Side-chain swaps in a nanobody against molybdopterin synthase sulfur carrier subunit

The target is the molybdopterin synthase sulfur carrier subunit from Araneoidea.

Target sequence: MQEDKVCVKLLFFAKAREVMGKHEMDVLFSPGPYDSKTLRHKVLNSCKDLMPIAESFILALNEEYTDNMTEFSLKDKDEIAVIPPLSGG

Starting nanobody, numbered sequentially along the chain: QVQLVESGGGSAQPGGSLRLSCAVSGSIKTPLNLGWFRQAPGKQRELVARILSVNDATNYADSVKGRFTISRDNGWNTVYLQSNSLKPEDSAVYYCNVQSFRVKEDAYYNYWGQGTQVTVSS

A model of the two together, with the target as the first chain:
């Protein structure tokens, strides 16, 4: 099971950084496949402190917003950025 | 590099309608959100409406809920504000805003138009 997982880096910005209390963390995820919705679910399951902003952040895979992707897989050393908007602040 | 140009402002009578448009051009790939702000003389700029790029979720100031509607085209090239049931207190300069984020720079960027005047007679 863990032999099939890849190590990815979560990057936390703005409010996400505040609620997580850290700038980044390494996590083991299955390689996929994912879409933006299933990746969001995976991230929230791994990072429960994000729940207060669960409906407002955008995920980017290697600097590309996942909402622009239909289906993708993760590789070792991929970077997943958790980007909340600064509106309402 | 990024330009926002508002249009559709002008004068209206109470109860009237105006449709504001904002043309977005330049080197933005995908914004985080797009929105409209307004500023009346002597007051602070306030959010009127915004739409999130992630899911098209909208948020409105309480003073405009049920009267104003924000929307956008499929390419994120234009954002609209349909302003119905206008009141004199809606008179302000309306500004288009686009927010983006650049991961390499760890930085948020806010882009603003020059504004369009909306005047509702009392």
């Amino acid at each position: 099971m863990q032999e099939d997982k890849v190590c990815v880096k979560l990057l936390f910005f703005a409010k996400a950084r505040e609620v997580m209390g850290k700038h980044e963390m390494d996590v083991l995820f299955s390689p996929g496949p994912y879409d933006s919705k299933t990746l969001r679910h995976k991230v929230l399951n791994s990072c429960k402190d994000l729940m207060p902003i669960a409906e407002s952040f955008i995920l980017a895979l290697n600097e590309e917003y996942t909402d622009n992707m239909t289906e993708f897989s993760l590789k070792d050393k991929d970077e997943i950025a958790v980007i909340p908007p600064l509106s309402g602040g | 590099q990024v330009q926002l140009v508002e249009s559709g402002g002008g004068s209206a009578q109470p109860g009237g309608s105006l449709r504001l448009s904002c043309a977005v051009s330049g080197s933005i790939k995908t914004p985080l959100n797009l929105g409209w702000f307004r500023q009346a003389p002597g007051k602070q700029r306030e959010l009127v409406a915004r739409i999130l790029s992630v899911n098209d979720a909208t948020n409105y100031a309480d003073s405009v809920k049920g009267r104003f509607t924000i929307s956008r085209d499929n390419g994120w090239n234009t954002v609209y504000l349909q302003s119905n049931s206008l009141k004199p207190e809606d008179s302000a300069v309306y500004y288009c805003n686009v927010q983006s984020f650049r991961v390499k720079e760890d930085a948020y960027y806010n882009y603003w138009g020059q504004g369009t005047q909306v005047t509702v007679s009392s």

All structures and binding outcomes here are computer predictions, not measurements.

1. The first design carries V54H in CDR2 and is predicted to bind more strongly than the starting nanobody. Valine rests against target I58. Histidine keeps that contact, reaches target S56 and P85, and hydrogen-bonds to the backbone of target E55, so a ring that can both pack and bond probably suits this site. Elsewhere, binder N33 and R50 meet target L86 as binder Q99 lets go of it. This design becomes the current lead.

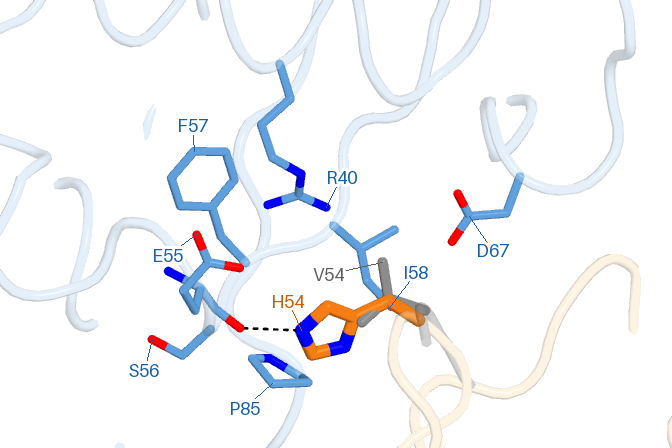
V54H near target E55, S56, I58 and P85, with the old side chain in gray, the new one in orange and target residues in blue. Only one of the repeated predictions is pictured each time, with dashes for its possible hydrogen bonds; a bond that most other predictions lack is treated as absent in the text.

2. F101H, in CDR3, seems to hurt predicted binding relative to the current lead. Either ring lies against target F13 and I83, but the hydrogen bond from this position's backbone to target Y65 disappears. Histidine is smaller and more polar than phenylalanine, and is probably a poorer partner for these hydrophobic residues. F101 stays.

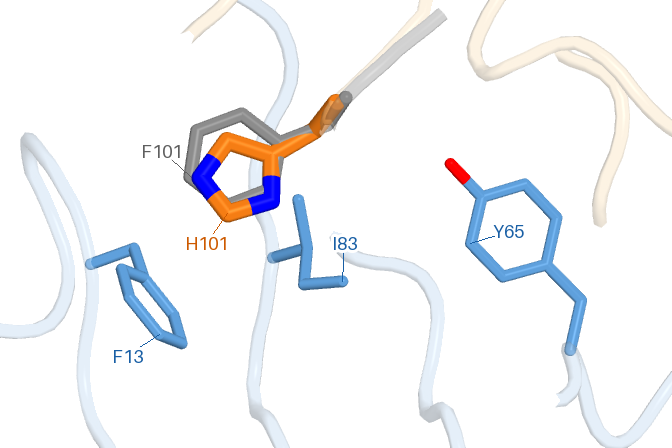
F101H with target F13, Y65 and I83.

3. V103K, also in CDR3, appears to impair modelled binding severely. Valine sits against target F13, E63 and A81, whereas the lysine design cannot be placed reliably on the target. A positive charge near glutamate might look attractive, but a long, charged chain plausibly fits badly in this partly hydrophobic spot. The swap is dropped.

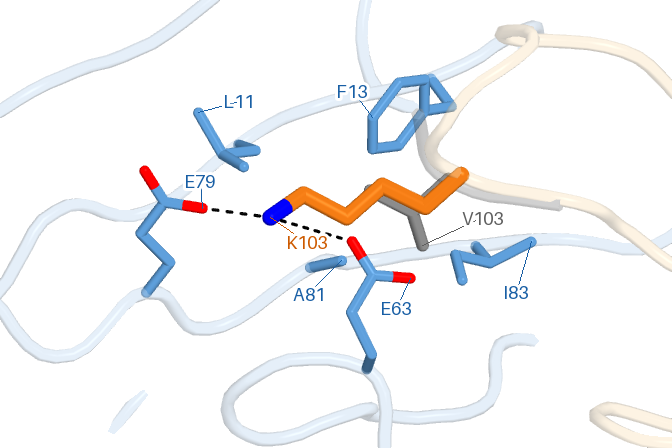
V103K among target L11, F13, E63, A81 and I83.

4. Following K104L in CDR3, the nanobody is expected to bind far less tightly than the current lead. Lysine lies along target E63 and forms a salt bridge with it, which leucine cannot do. Losing that charge pair is a likely cause, although the new design yields no trustworthy complex to inspect. K104 is retained.

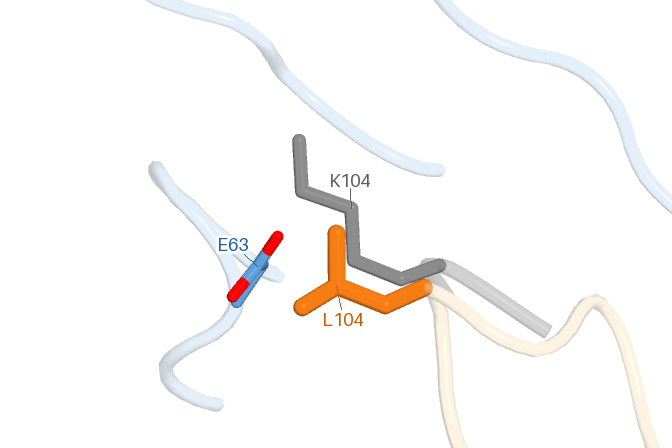
K104L beside target E63.

5. With S53I in CDR2 and V103L in CDR3, predicted binding goes down against the current lead. Position 53 only grazes the target, at I58 before and Y65 after. Leucine at 103 keeps target F13 and E63 but trades A81 for I83, while binder T30 loses its hydrogen bond to target N68. Neither swap can be blamed alone, and both are discarded.

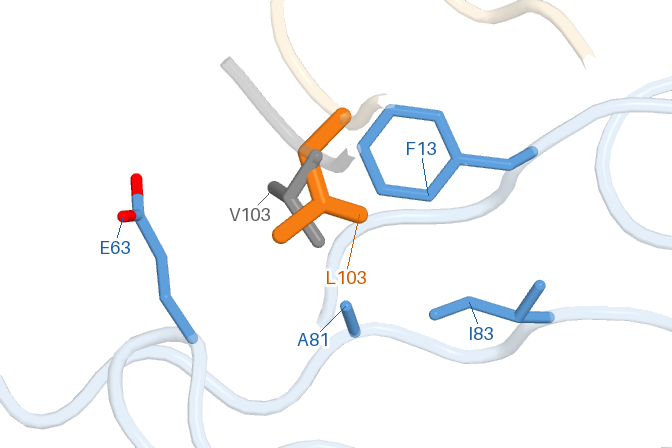
V103L with target F13, E63, A81 and I83.

6. Consider L32S in CDR1 together with L52I in CDR2. Computed affinity is lower than the current lead's. L32 spans target I58, Y65, I83 and P85, of which serine retains only P85. Isoleucine at 52 touches target P85 and L86 just as leucine does. The lost hydrophobic coverage at 32 is the likelier cause, though the pairing leaves this unproven. Neither swap is kept.

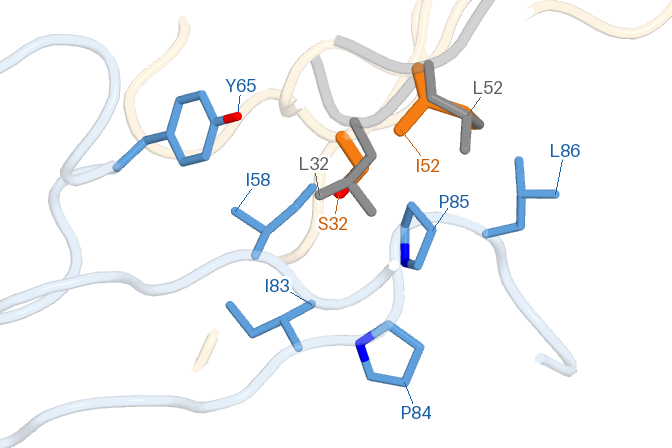
L32S and L52I with target I58, Y65, I83, P85 and L86.

7. The design with A107E in CDR3 is predicted to bind about as strongly as the current lead. Neither alanine nor glutamate makes a lasting contact with the target, which probably explains why the added size and charge matter so little. The lead keeps A107.

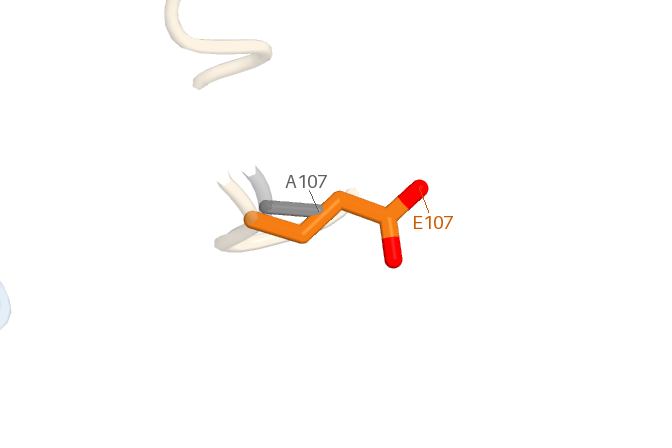
A107E, with no target residue near enough to be drawn.

8. Y108A, in CDR3, seems to hurt predicted binding badly. Tyrosine lies against target A14, L86 and S87 and hydrogen-bonds to the target backbone at P84 and L86. Alanine has neither the ring nor the hydroxyl, and no dependable bound arrangement emerges for it. This suggests that Y108 anchors the target's C-terminal tail, and it stays.

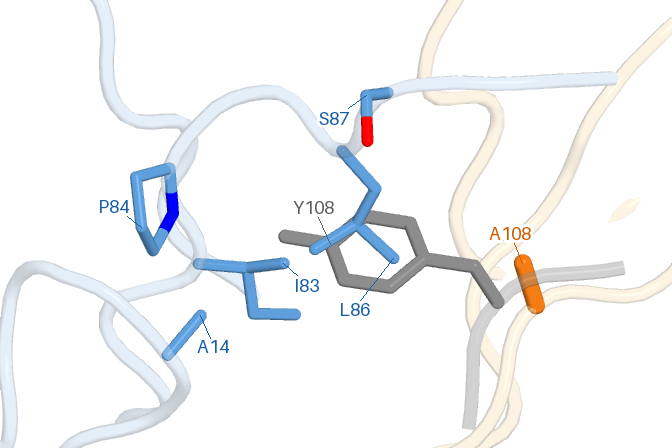
Y108A with target A14, P84, L86 and S87.

9. N33S, in CDR1, appears to leave modelled binding essentially unchanged. Asparagine bonds to the backbone of target P85 and touches L86, while serine holds on to neither. Binder R50 and Q99, however, gain hydrogen bonds to the backbone of target L86, which may compensate. The current lead continues with N33.

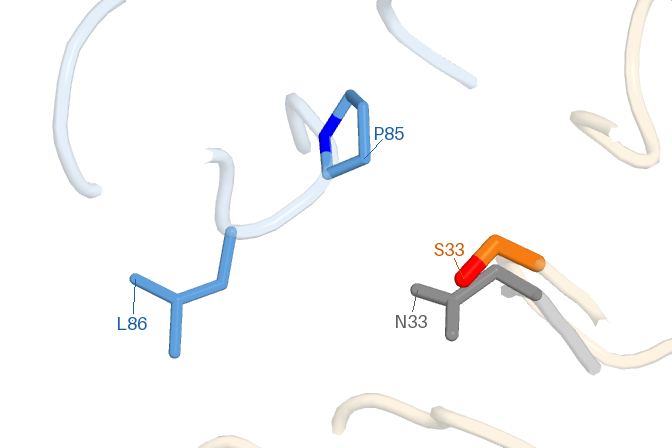
N33S beside target P85 and L86.

10. Following T30I in CDR1, the nanobody is expected to bind far more tightly than the current lead. Threonine touches target Y65 and hydrogen-bonds to N68; isoleucine instead settles against target A60, E63 and I83. Its neighbours adjust too, with binder P31 meeting target Y65 and binder K29 pairing backbone to backbone with the same residue. Hydrophobic burial and this new pairing probably outweigh the lost bonds. The design, carrying V54H and T30I, becomes the current lead.

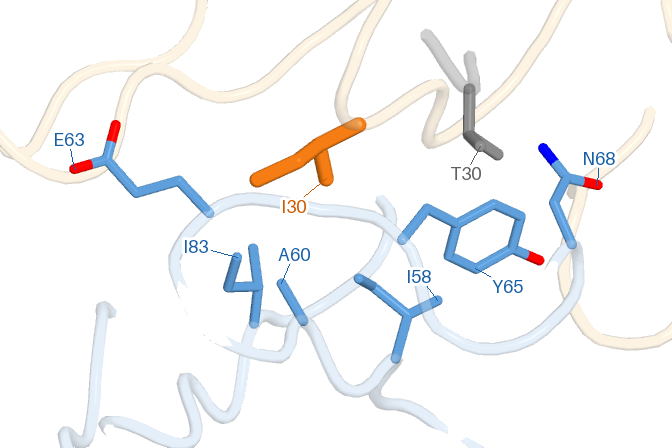
T30I among target A60, E63, Y65, N68 and I83.

11. With D106E in CDR3, predicted binding goes down. Both acids rest on target F13 and form a salt bridge with R17, so the local contacts do not explain the result. The longer chain may shift the wider fit, since binder K29 loses its backbone pairing with target Y65. D106 remains.

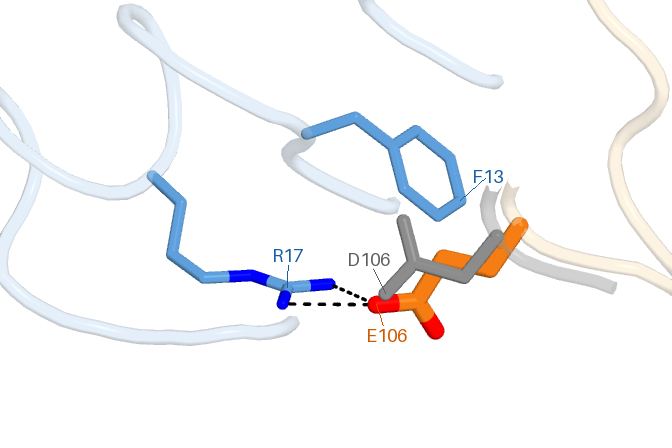
D106E with target F13 and R17.

12. Consider H54V, which restores the starting residue in CDR2. Computed affinity falls relative to the current lead. Valine touches target S56 and I58 but gives up P85 and the hydrogen bond to the E55 backbone. Binder N55 picks up a bond to that backbone, apparently without making up the loss. The result agrees with the first design, and H54 stays.

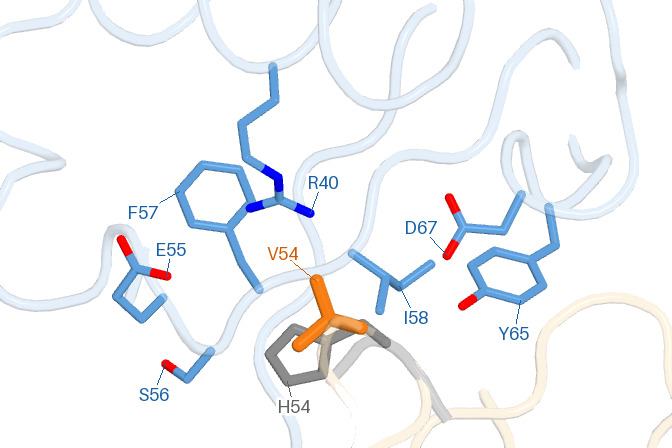
H54V near target E55, S56 and I58.

13. The design with Y108E in CDR3 is predicted to bind less strongly than the current lead. Glutamate still reaches target L86, but loses A14, S87 and the hydrogen bonds to the tail's backbone. Binder L32 also comes away from target I58, I83 and P85. As with alanine, the missing ring and hydroxyl seem to matter, so Y108 is kept.

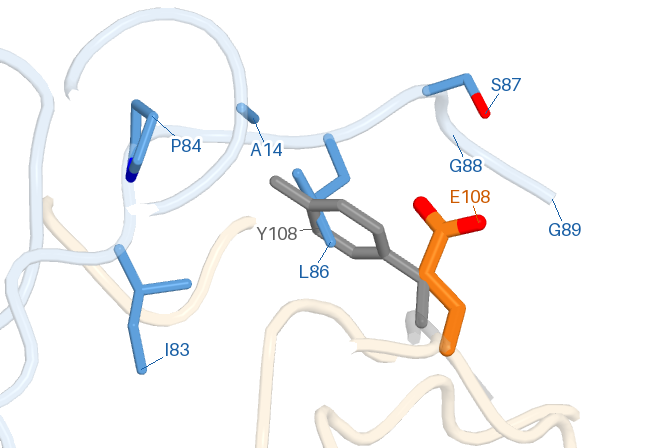
Y108E with target A14, P84, L86 and S87.

14. Q99R with D106S, both in CDR3, seems to hurt predicted binding greatly. Glutamine hydrogen-bonds to target S87, whereas arginine merely brushes P85 and S87. Serine at 106 keeps target F13 but cannot form the salt bridge with R17. Binder Y108 also loses hold of target L86. Either swap or both could be responsible, and neither is carried forward.

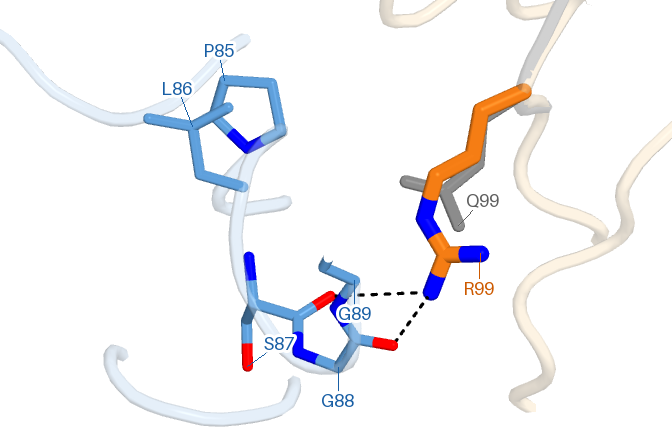
Q99R beside the target tail from P85 to G89.

15. H54T, in CDR2, appears to impair modelled binding. Threonine contacts target S56, F57 and P85, but lacks histidine's contact with I58 and its bond to the E55 backbone. Threonine is polar yet shaped like valine, which suggests that this site needs reach as well as the ability to hydrogen-bond. The current lead is unchanged.

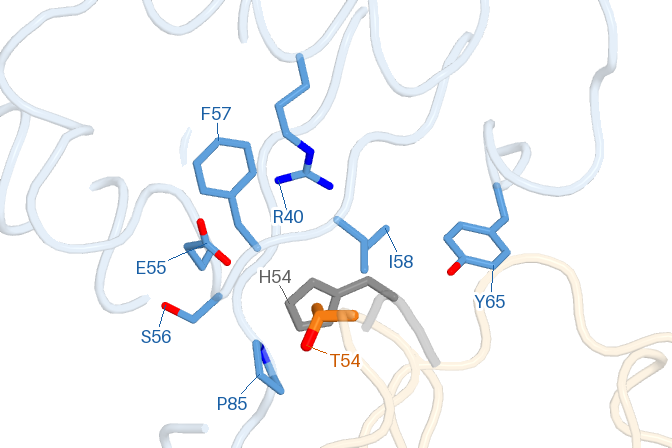
H54T among target E55, S56, F57, I58 and P85.

16. Following K29R and L32M in CDR1, the nanobody is expected to bind less tightly. Arginine keeps the salt bridge to target E63, adds another to E64 and bonds to the backbone of N62 and E63, but the pairing with target Y65 is lost. Methionine retains target I58 and I83 while losing P85. Extra polar contacts thus need not mean a better design, though the effects of these swaps cannot be separated. Both are dropped.

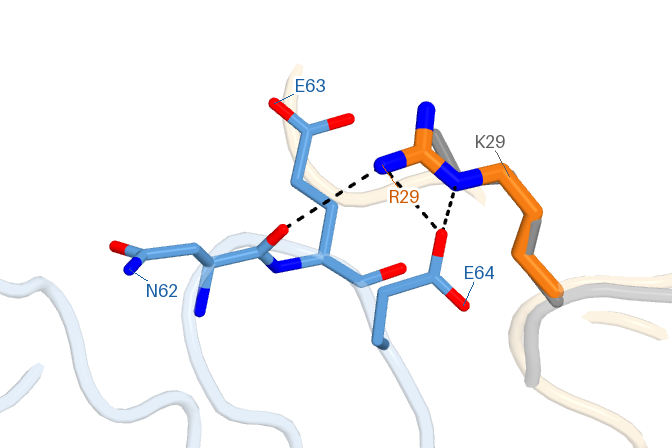
K29R with target N62, E63 and E64.

17. With R50Y and L52F in CDR2, predicted binding goes up against the current lead. R50 touches target L86, whereas tyrosine only skims S87 and G88. L52 meets target P85 and L86, whereas phenylalanine spreads across S56, F57, I58 and P85. Binder H54 also gains hydrogen bonds to target R40 and E55. The broader aromatic packing is a plausible cause, but neither swap is tested alone. Both are kept.

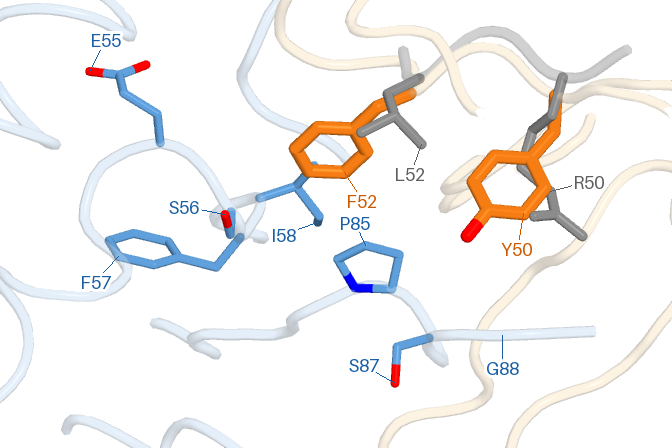
R50Y and L52F with target S56, F57, I58, P85, S87 and G88.

The best design overall combines T30I, R50Y, L52F and V54H. Its interface is modelled with confidence, and it is predicted to bind far better than the starting nanobody.

Final sequence: QVQLVESGGGSAQPGGSLRLSCAVSGSIKIPLNLGWFRQAPGKQRELVAYIFSHNDATNYADSVKGRFTISRDNGWNTVYLQSNSLKPEDSAVYYCNVQSFRVKEDAYYNYWGQGTQVTVSS

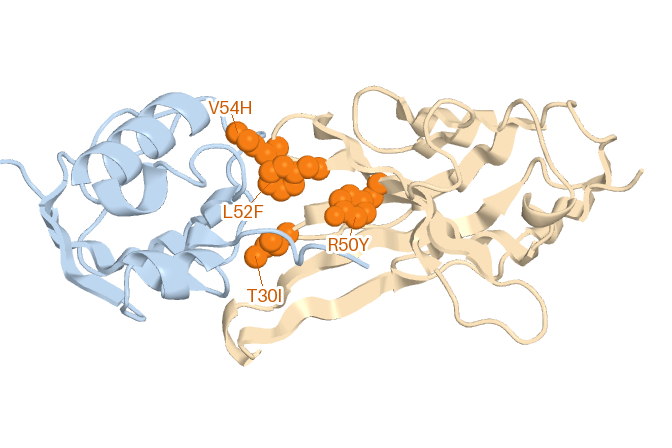
The final complex, with the target in pale blue, the binder in pale orange and the side chains that differ from the start as orange spheres.

The predictions favor a binder that covers the hydrophobic residues on the target's strands. In CDR1 this means isoleucine at 30, the largest single gain, against target I58, A60 and I83, with leucine beside it at 32. In CDR3 it means phenylalanine at 101 and a compact valine at 103, both against target F13. In CDR2, phenylalanine at 52 extends the coverage over target S56 to I58 and P85, and is favored as a pair with tyrosine at 50.

Around this core, the predictions favor specific polar partners: histidine at 54 to hydrogen-bond near target E55 and R40, lysine at 104 for target E63, aspartate at 106 for target R17, and tyrosine at 108 to hold the tail. Hydrogen bonds from binder Q99 to that tail and from the backbone of binder K29 to target Y65 may also be worth preserving.

They disfavor a polar ring at binder position 101, lysine at 103, leucine at 104, short branched residues at 54, a longer acid at 106, and alanine or glutamate at 108. Positions 33 and 107 tolerate the swaps tried there, with no predicted gain.